# Designing a minibinder against a Chitinophaga DUF2185 protein

The target was a DUF2185 domain-containing protein from Chitinophaga, possibly a single domain of the full protein.

Target sequence: MNKQFPDKLTTVVIVTKWVMHKYEPILYVFHHEEDGMWEFTGKTQGIEDEDYNIIGLGEAISLEPDLLDIADLPPGYRAIRRTARGPWQISRLPGEDMHQR

The binding site combined hydrophobic side chains on the target's strands with acidic residues on its helices and loops. The starting minibinder had 67 residues, arranged as two helices joined by a loop.

Starting sequence: SERERKIERLRQFLRFLLLLLERLLASGSVSPPPEGSEERSKYRYELMKSLMEKIIKVYRPFKRAIR

This is the structural model for those sequences.
């Protein structure tokens, strides 16, 4: 049985434009402690504020069903993988603003 | 100081969330219901409500921290 996100499917999540438009698979998952926000990014680093977008959690899951494997990731944690469909490596966020570091 | 650093992080986070709200109001999402439908209006409203809840969560500790 796949895990379920505790959040409603209409919960807003942050993605990059490349993830949103399917140019990049999701490789980085952040579950921010401050507001419980989920952030999903791909390989592109140094992301500018203008490159972020908001979608519903349900849309993100449709883009990347593998997110269900880490739906129980607690706030303040991140999940990183090297490749699409690869295993997630989970670690704690340092507690700083996690807009790309 | 840790308090000053926390206040600055919260301020930056709040600014970013307000920017995202502005962007949400201006543009659509990835797989929205058809344009002009009641479903699209309701979906957009639900997303806006969700973002506002996040903004409020950041604002409360920010307000408390600056006092």
């Amino acid at each position: 049985m796949n895990k379920q996100f505790p959040d409603k499917l209409t919960t807003v999540v942050i993605v990059t434009k490349w993830v949103m438009h399917k140019y990049e698979p999701i490789l980085y998952v952040f579950h921010h402690e401050e507001d419980g926000m989920w952030e999903f990014t791909g390989k592109t680093q140094g992301i500018e504020d203008e490159d972020y977008n908001i979608i519903g959690l349900g849309e993100a899951i449709s883009l990347e069903p593998d997110l269900l494997d880490i739906a129980d990731l607690p706030p303040g944690y991140r999940a990183i993988r090297r490749t699409a469909r690869g295993p997630w490596q989970i670690s704690r966020l340092p507690g700083e603003d996690m807009h790309q570091r | 100081s840790e308090r000053e650093r926390k206040i600055e992080r919260l301020r930056q986070f709040l600014r970013f969330l307000l920017l995202l709200l502005e962007r949400l109001l201006a543009s659509g999402s990835v797989s929205p219901p058809p344009e002009g439908s009641e479903e699209r209006s309701k979906y957009r409203y639900e997303l806006m409500k969700s973002l506002m809840e996040k903004i409020i969560k950041v604002y409360r500790p920010f307000k408390r921290a600056i006092r």

On binder helix 1, Phe16 and Leu20 rested against target Ile14 and Tyr52, while Phe13 lay against target Glu34 and Asp35. The connecting loop met target Glu59, and helix 2 ran past target Thr10, Val12 and Asp35.

All structures and binding outcomes here were computed, not measured. Each mutant was made by substituting binder residues in the best design so far and was compared with that design.

## 1. Leu20Asn/Arg23Glu

Predicted affinity after Leu20Asn/Arg23Glu stood far below that of the starting design. On helix 1, Leu20 had nestled against target Ile14, Tyr52 and Ile54, and Arg23 had hydrogen-bonded to the backbone of target Asp49 and Tyr52. The mutant could not be placed reliably on the target. A polar amide on a hydrophobic patch and a carboxylate beside acidic residues were both plausible causes, and this pairing could not separate them.

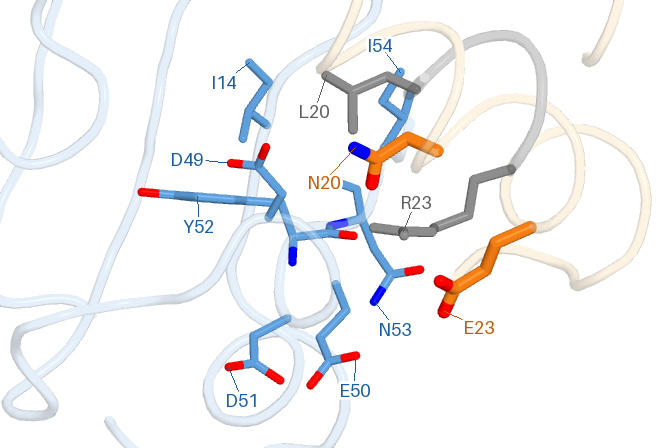
Leu20Asn/Arg23Glu overlaid on the earlier pose near target Ile14, Asp49, Tyr52 and Ile54, with old side chains gray, new ones orange and target residues blue. In every panel, a dashed line is a polar contact in that particular model; the text follows the consensus of the predictions, so the two can differ.

## 2. Leu19Phe

For Leu19Phe, the computed binding verdict was favorable. Leu19 on helix 1 had touched target Asp49, whereas the phenylalanine lay against Glu50 as well, suggesting that the broader ring covered more of that surface. Binder Arg23 also adjusted, gaining a hydrogen bond to target Asn53 while losing its bond to the Asp49 backbone and its packing against Glu50. Leu19Phe was carried forward.

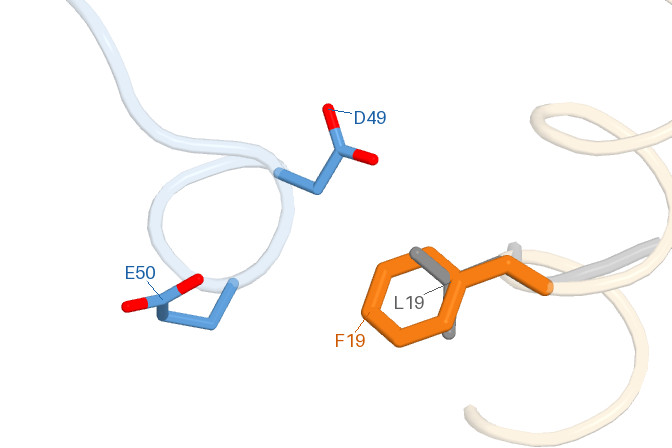
Leu19Phe beside target Asp49 and Glu50.

## 3. Leu10Ala/Leu47Ile

In models of the complex, the Leu10Ala/Leu47Ile mutant bound far less favorably than the best design so far. Leu10 on helix 1 had only grazed target Glu34, and alanine made no lasting contact. On helix 2, Ile47 kept the leucine's contact with target Val12 and added Thr10. Elsewhere, binder Phe13 lost target Glu34 and binder Leu20 gained target Asn53. These modest shifts did not explain so large a drop.

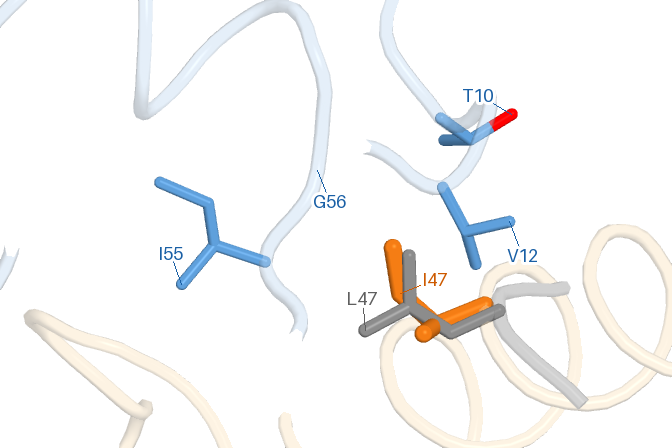
Leu47Ile near target Thr10, Val12, Ile55 and Gly56.

## 4. Leu20Ile/Pro32Val

Carrying Leu20Ile/Pro32Val, the binder was predicted to attach much less firmly. Leu20 had sat against target Ile14 and Ile54, while Pro32 in the binder's loop had only brushed target Glu59. No dependable bound arrangement emerged for the mutant. Isoleucine branches closer to the backbone than leucine and may have fitted poorly, or losing proline may have loosened the loop.

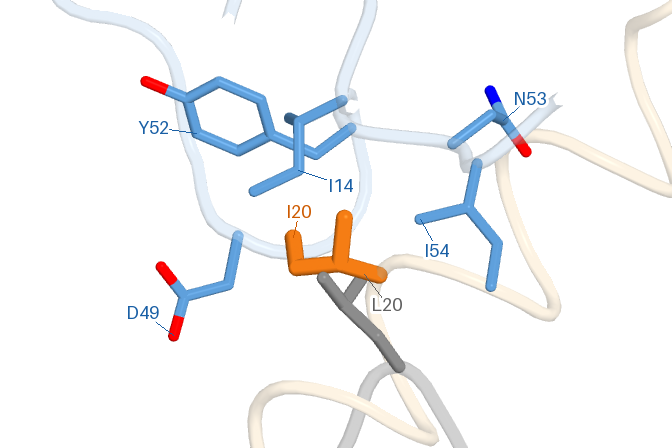
Leu20Ile superimposed on the earlier pose near target Ile14, Tyr52 and Ile54.

## 5. Phe19Ile/Ser50Gly

The modelled effect of Phe19Ile/Ser50Gly was to reduce binding sharply. Phe19 had covered target Asp49 and Glu50. Ser50 on helix 2 had fitted against target Thr11 and Val12 and hydrogen-bonded to the Val12 backbone. The mutant's placement was too uncertain to read new contacts. Losing the ring, losing the hydroxyl and putting a flexible glycine into a helix could each have contributed.

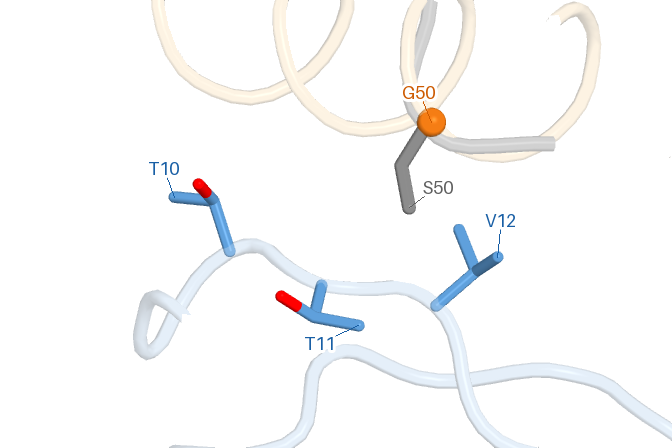
Ser50Gly beside target Thr10, Thr11 and Val12.

## 6. Glu2Asp/Phe19Val

Computed affinity after Glu2Asp/Phe19Val fell below that of the best design so far. At the start of helix 1, neither Glu2 nor Asp2 engaged the target steadily. Val19 lost the ring's contacts with target Asp49 and Glu50, and binder Arg23 returned to its starting contacts. Valine's short reach was the likelier cause, although that substitution was not tested alone.

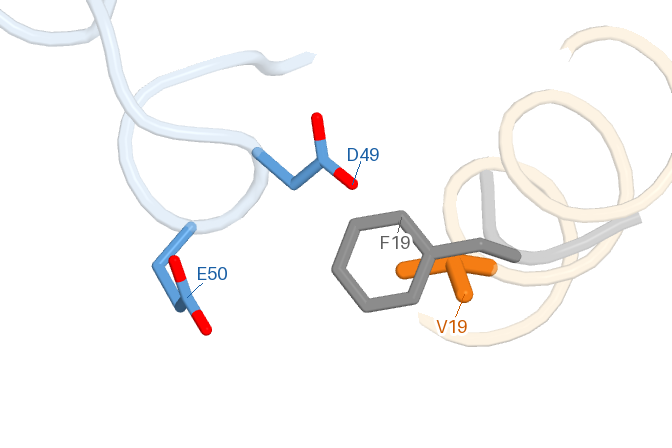
Phe19Val with target Asp49 and Glu50.

## 7. Glu2Asp/Leu20Phe

For Glu2Asp/Leu20Phe, the predicted verdict on binding was strongly unfavorable. Glu2 had lain outside the interface and Leu20 against target Ile14 and Ile54, but the mutant gave no trustworthy complex. Because Glu2Asp had accompanied a smaller loss in mutant 6, suspicion fell on Phe20, whose ring may have been too bulky for the space leucine occupied.

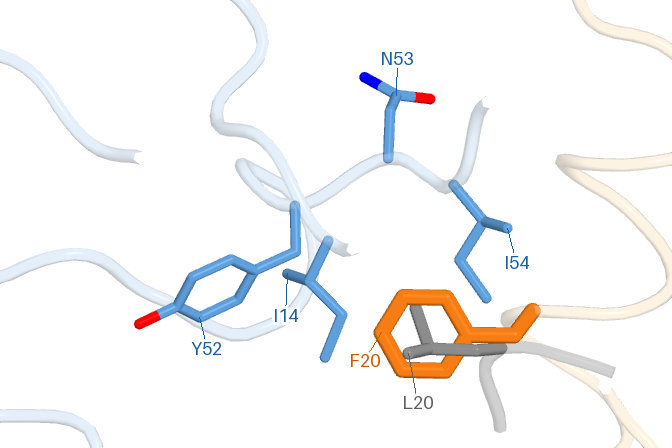
Leu20Phe near target Ile14, Tyr52, Asn53 and Ile54.

## 8. Glu2Arg/Tyr43Lys

When modelled with the target, the Glu2Arg/Tyr43Lys mutant bound much less favorably. Glu2 had no regular partner, but Tyr43 on helix 2 had leaned on target Thr10 and Glu59 and hydrogen-bonded to Glu59 and the Gly56 backbone. The mutant's position could not be established. Lysine might seem suited to a nearby glutamate, yet it probably could not replace the tyrosine's ring and hydroxyl. A contribution from binder Arg2 was not excluded.

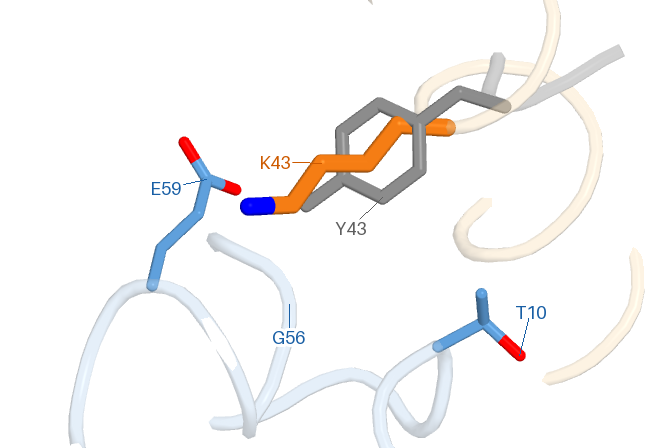
Glu2Arg/Tyr43Lys laid onto the earlier pose, showing Tyr43Lys near target Thr10, Gly56 and Glu59.

## 9. Glu2Lys/Phe13Arg

What Glu2Lys/Phe13Arg did to predicted binding was improve it. Phe13 on helix 1 had rested against target Glu34 and Asp35, whereas Arg13 formed a salt bridge with Asp35 and lay against target His32. Lys2 made only glancing contact with target Glu96. Binder Leu17 also gained target Asp35, while binder Leu20, Arg23 and Leu24 lost contacts with target Ile14, Asn53 and Ile54, respectively.

Pairing a positive side chain with the acidic loop seemed the best explanation, though the charge reversal at position 2 may also have helped. Both substitutions were carried forward alongside Leu19Phe.

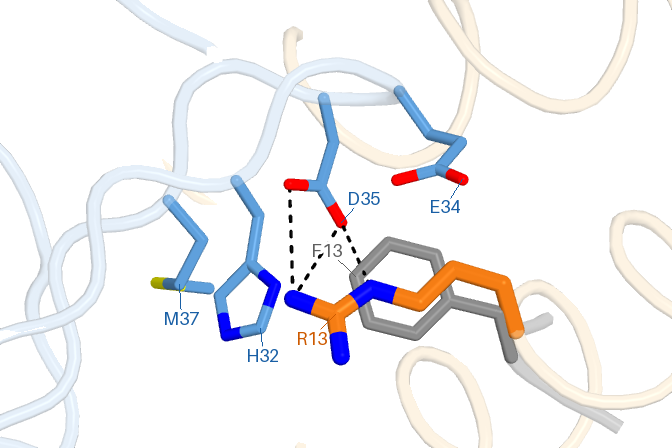
Phe13Arg near target His32, Glu34, Asp35 and Met37.

## 10. Ser50Met

Predicted affinity after Ser50Met stood below that of the best design so far. Methionine still touched target Thr11 and Val12 but lacked serine's hydrogen bond to the Val12 backbone. Binder Tyr43 and Glu46 also lost target Thr10, although Leu20 and Arg23 on helix 1 gained contacts. Together with mutant 5, this suggested that the position suited a small side chain able to hydrogen-bond.

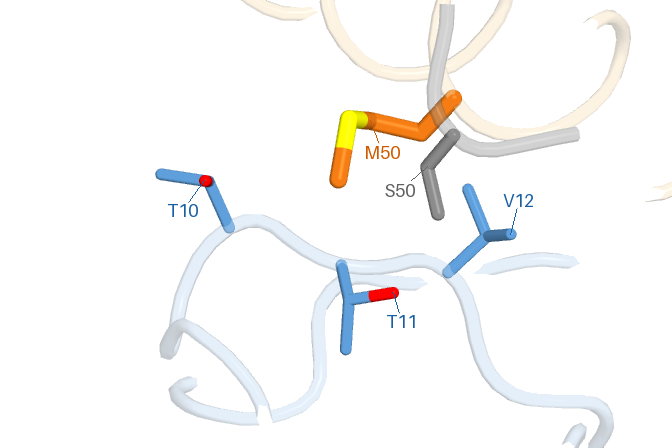
Ser50Met beside target Thr10, Thr11 and Val12.

## 11. Pro61Lys

The computed binding verdict on Pro61Lys was neutral. Pro61, late in helix 2, had no stable contact, while lysine hydrogen-bonded to the backbone of target Glu33 and Glu34. Binder Lys49 also came close to the like charge of target Lys8, which may have offset the new bonds. The substitution was not kept.

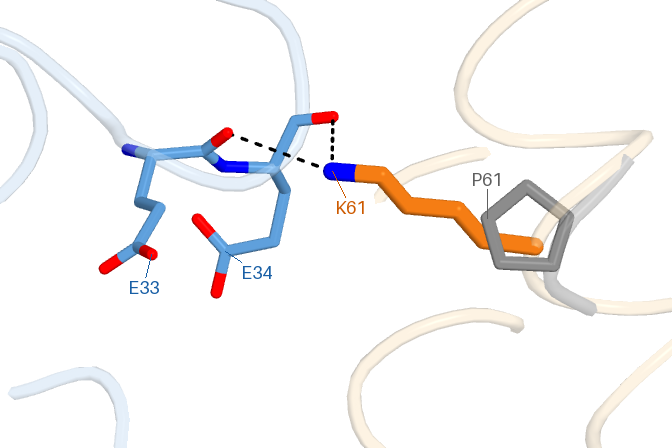
Pro61Lys near target Glu33 and Glu34.

## 12. Arg9Asn

In the modelled complex, the Arg9Asn mutant bound about as favorably as the best design so far. Arg9 on helix 1 had formed a salt bridge with target Glu34. Asparagine instead lay against target Glu96 and hydrogen-bonded to its backbone. Either the exchange was roughly even or neither interaction mattered much, and arginine stayed.

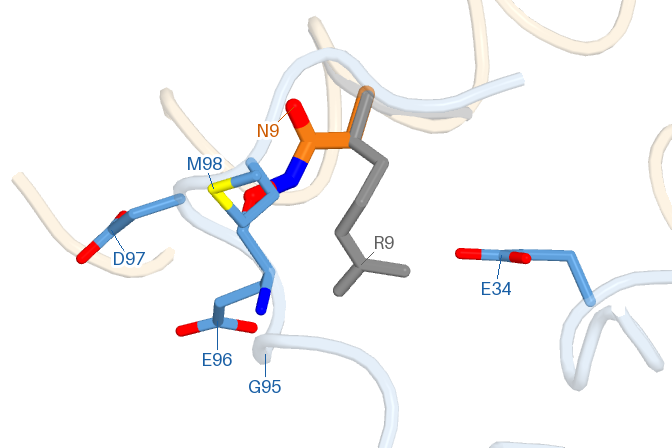
Arg9Asn near target Glu34 and Glu96.

## 13. Arg23Lys

With Arg23Lys, the binder was expected to attach about as firmly as before. Lysine preserved arginine's hydrogen bonds to the backbone of target Glu50 and Tyr52, and binder Leu20 regained target Ile14. A long, positive hydrogen-bond donor of either kind appeared to suffice. Arginine was retained.

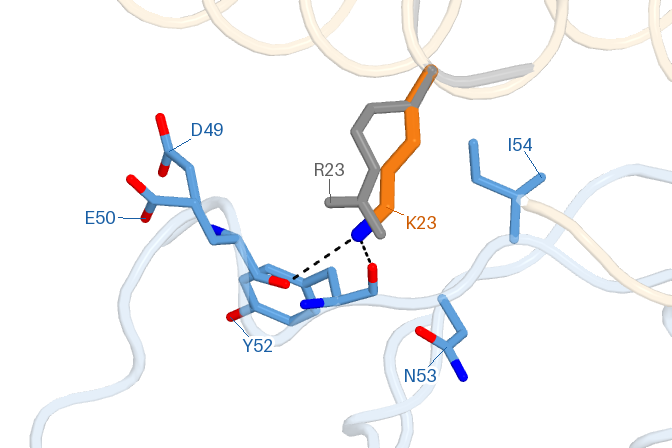
Arg23Lys near target Asp49, Glu50, Tyr52 and Asn53.

## 14. Lys63Met

Lys63Met did essentially nothing to computed binding. Neither side chain made lasting contact with the target from this spot near the end of helix 2, which probably explained why removing the charge mattered so little. The substitution was set aside.

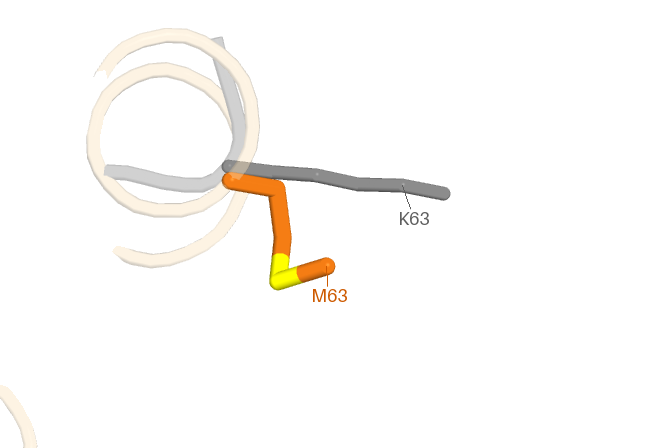
Lys63Met, with no target residue close enough to draw.

## 15. Gln12Arg

Modelled affinity after Gln12Arg stood roughly level with that of the best design so far. Gln12 on helix 1 had no consistent partner, and arginine only skimmed target Gln100. Without a salt bridge, the added charge apparently offered little, and it was not carried forward.

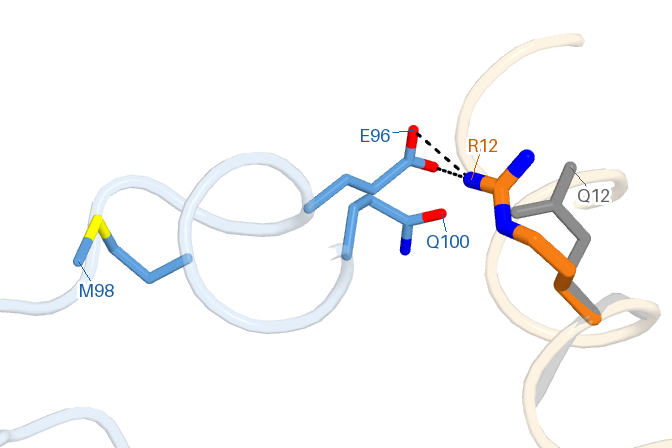
Gln12Arg near target Glu96, Met98 and Gln100.

## 16. Leu20Glu

For Leu20Glu, the predicted binding verdict was heavily unfavorable. Glutamate still touched target Ile54, as leucine had, while binder Leu17 lost target Asp35 and binder Leu47 gained target Val12. The likely cost was placing a carboxylate against a hydrophobic strand in an already acidic site. Made alone, this substitution showed that position 20 was sensitive in itself, which mutants 1, 4 and 7 had only suggested.

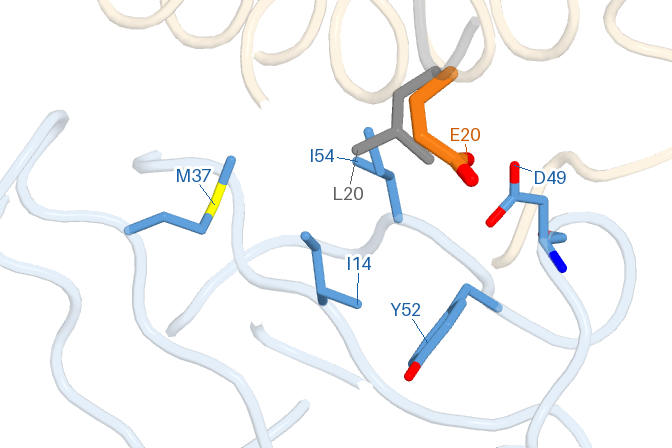
Leu20Glu near target Ile14, Asp49, Tyr52 and Ile54.

## 17. Gln12Arg/Lys57Met

The Gln12Arg/Lys57Met mutant bound about as favorably in the computed complex as the best design so far. Position 12 had no persistent contact before or after. On helix 2, Met57 lay against target Asp35 as lysine had, suggesting that this contact did not need a charge. Neither substitution was kept.

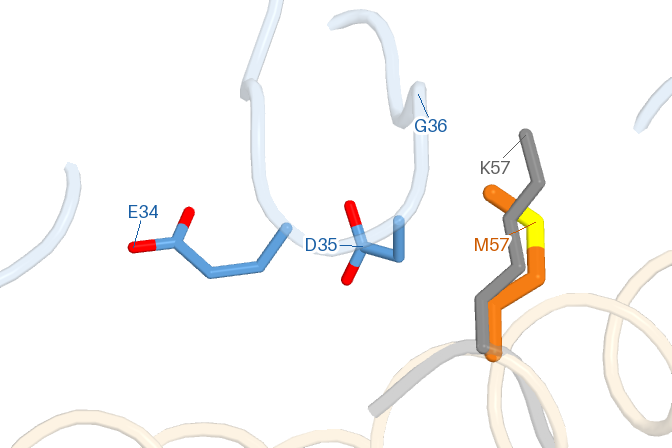
Lys57Met beside target Glu34, Asp35 and Gly36.

## 18. Lys6Arg

Carrying Lys6Arg, the binder was predicted to hold on with about equal firmness. The substitution preserved the positive charge on helix 1, and neither residue engaged the target steadily. Binder Lys49 again approached target Lys8, with no evident penalty. Lysine remained at position 6.

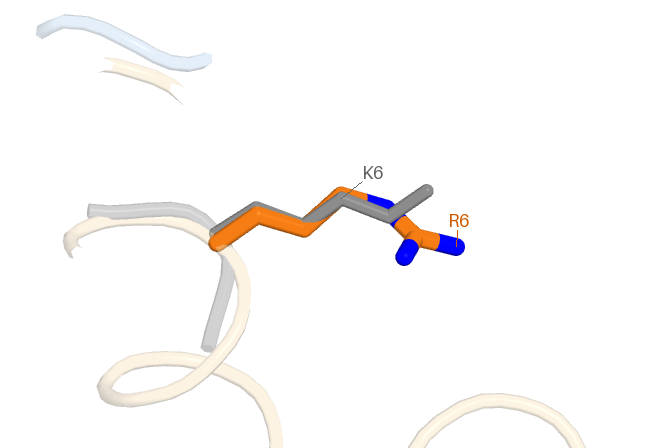
Lys6Arg, with no target residue near enough to show.

## 19. Pro34Ala

Pro34Ala left predicted binding essentially unchanged. Neither residue at this loop position made sustained contact with the target. Binder Tyr43 lost its contact with target Thr10, apparently at little cost, and the substitution was not adopted.

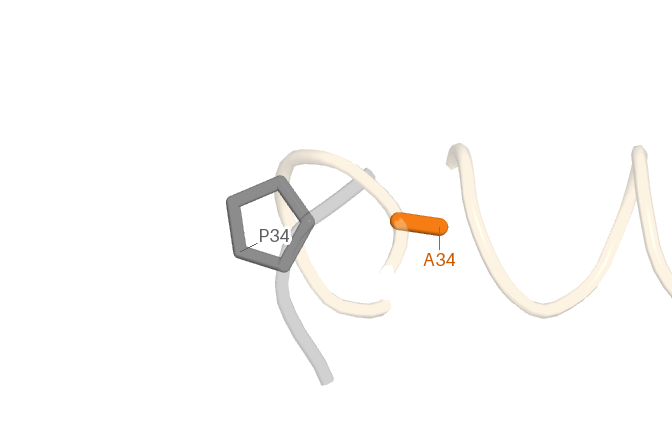
Pro34Ala, with the old binder laid onto the new pose and no target residue within drawing range.

## The best design

The best design overall was mutant 9, which carried Glu2Lys/Phe13Arg/Leu19Phe and was predicted to bind far better than the starting design.

Final sequence: SKRERKIERLRQRLRFLLFLLERLLASGSVSPPPEGSEERSKYRYELMKSLMEKIIKVYRPFKRAIR

Its interface was modelled with confidence. Binder Arg5, Arg9 and Arg13 formed salt bridges with target Glu96, Glu34 and Asp35, respectively. On helix 2, Lys54 lay against target Val12, Asp35 and Met37 and hydrogen-bonded to the backbone of Asp35 and Gly36.

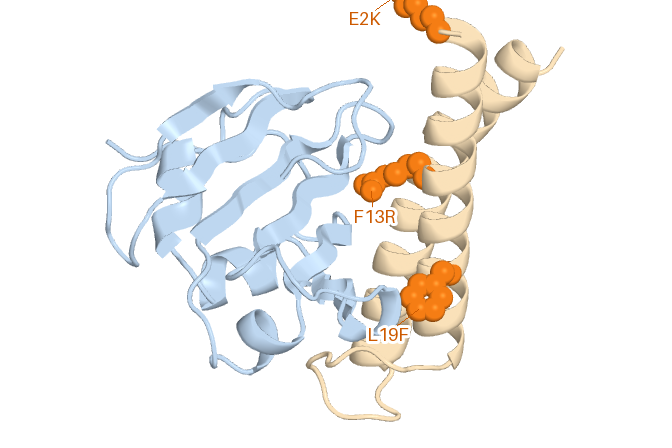
The final complex, with the target pale blue, the binder pale orange and side chains that differ from the start as orange spheres.

## What this target wanted from a binder

On helix 1, the predictions favored leucine at position 20 against target Ile54, an aromatic ring at 19 over target Asp49 and Glu50, and arginine or lysine at 23 to bond with the target backbone. They also favored arginine at 13 facing target Asp35, though this was tested only with lysine at 2. On helix 2, they favored serine at 50 against the target Val12 backbone and, from a paired substitution, tyrosine at 43 beside target Gly56 and Glu59. Binder Phe16, Leu51 and Lys54 also carried the interface but were never varied.

The predictions argued most directly against a negative charge at binder position 20 and a bulky methionine at 50. Other replacements for Leu20, beta-branched residues at 19, glycine at 50 and Leu10Ala/Leu47Ile also fared poorly, but only paired substitutions tested them. The changes tried at binder positions 6, 9, 12, 34, 57, 61 and 63 made little difference, so adding positive charge at the margins was not enough to improve predicted binding, even against this acidic site.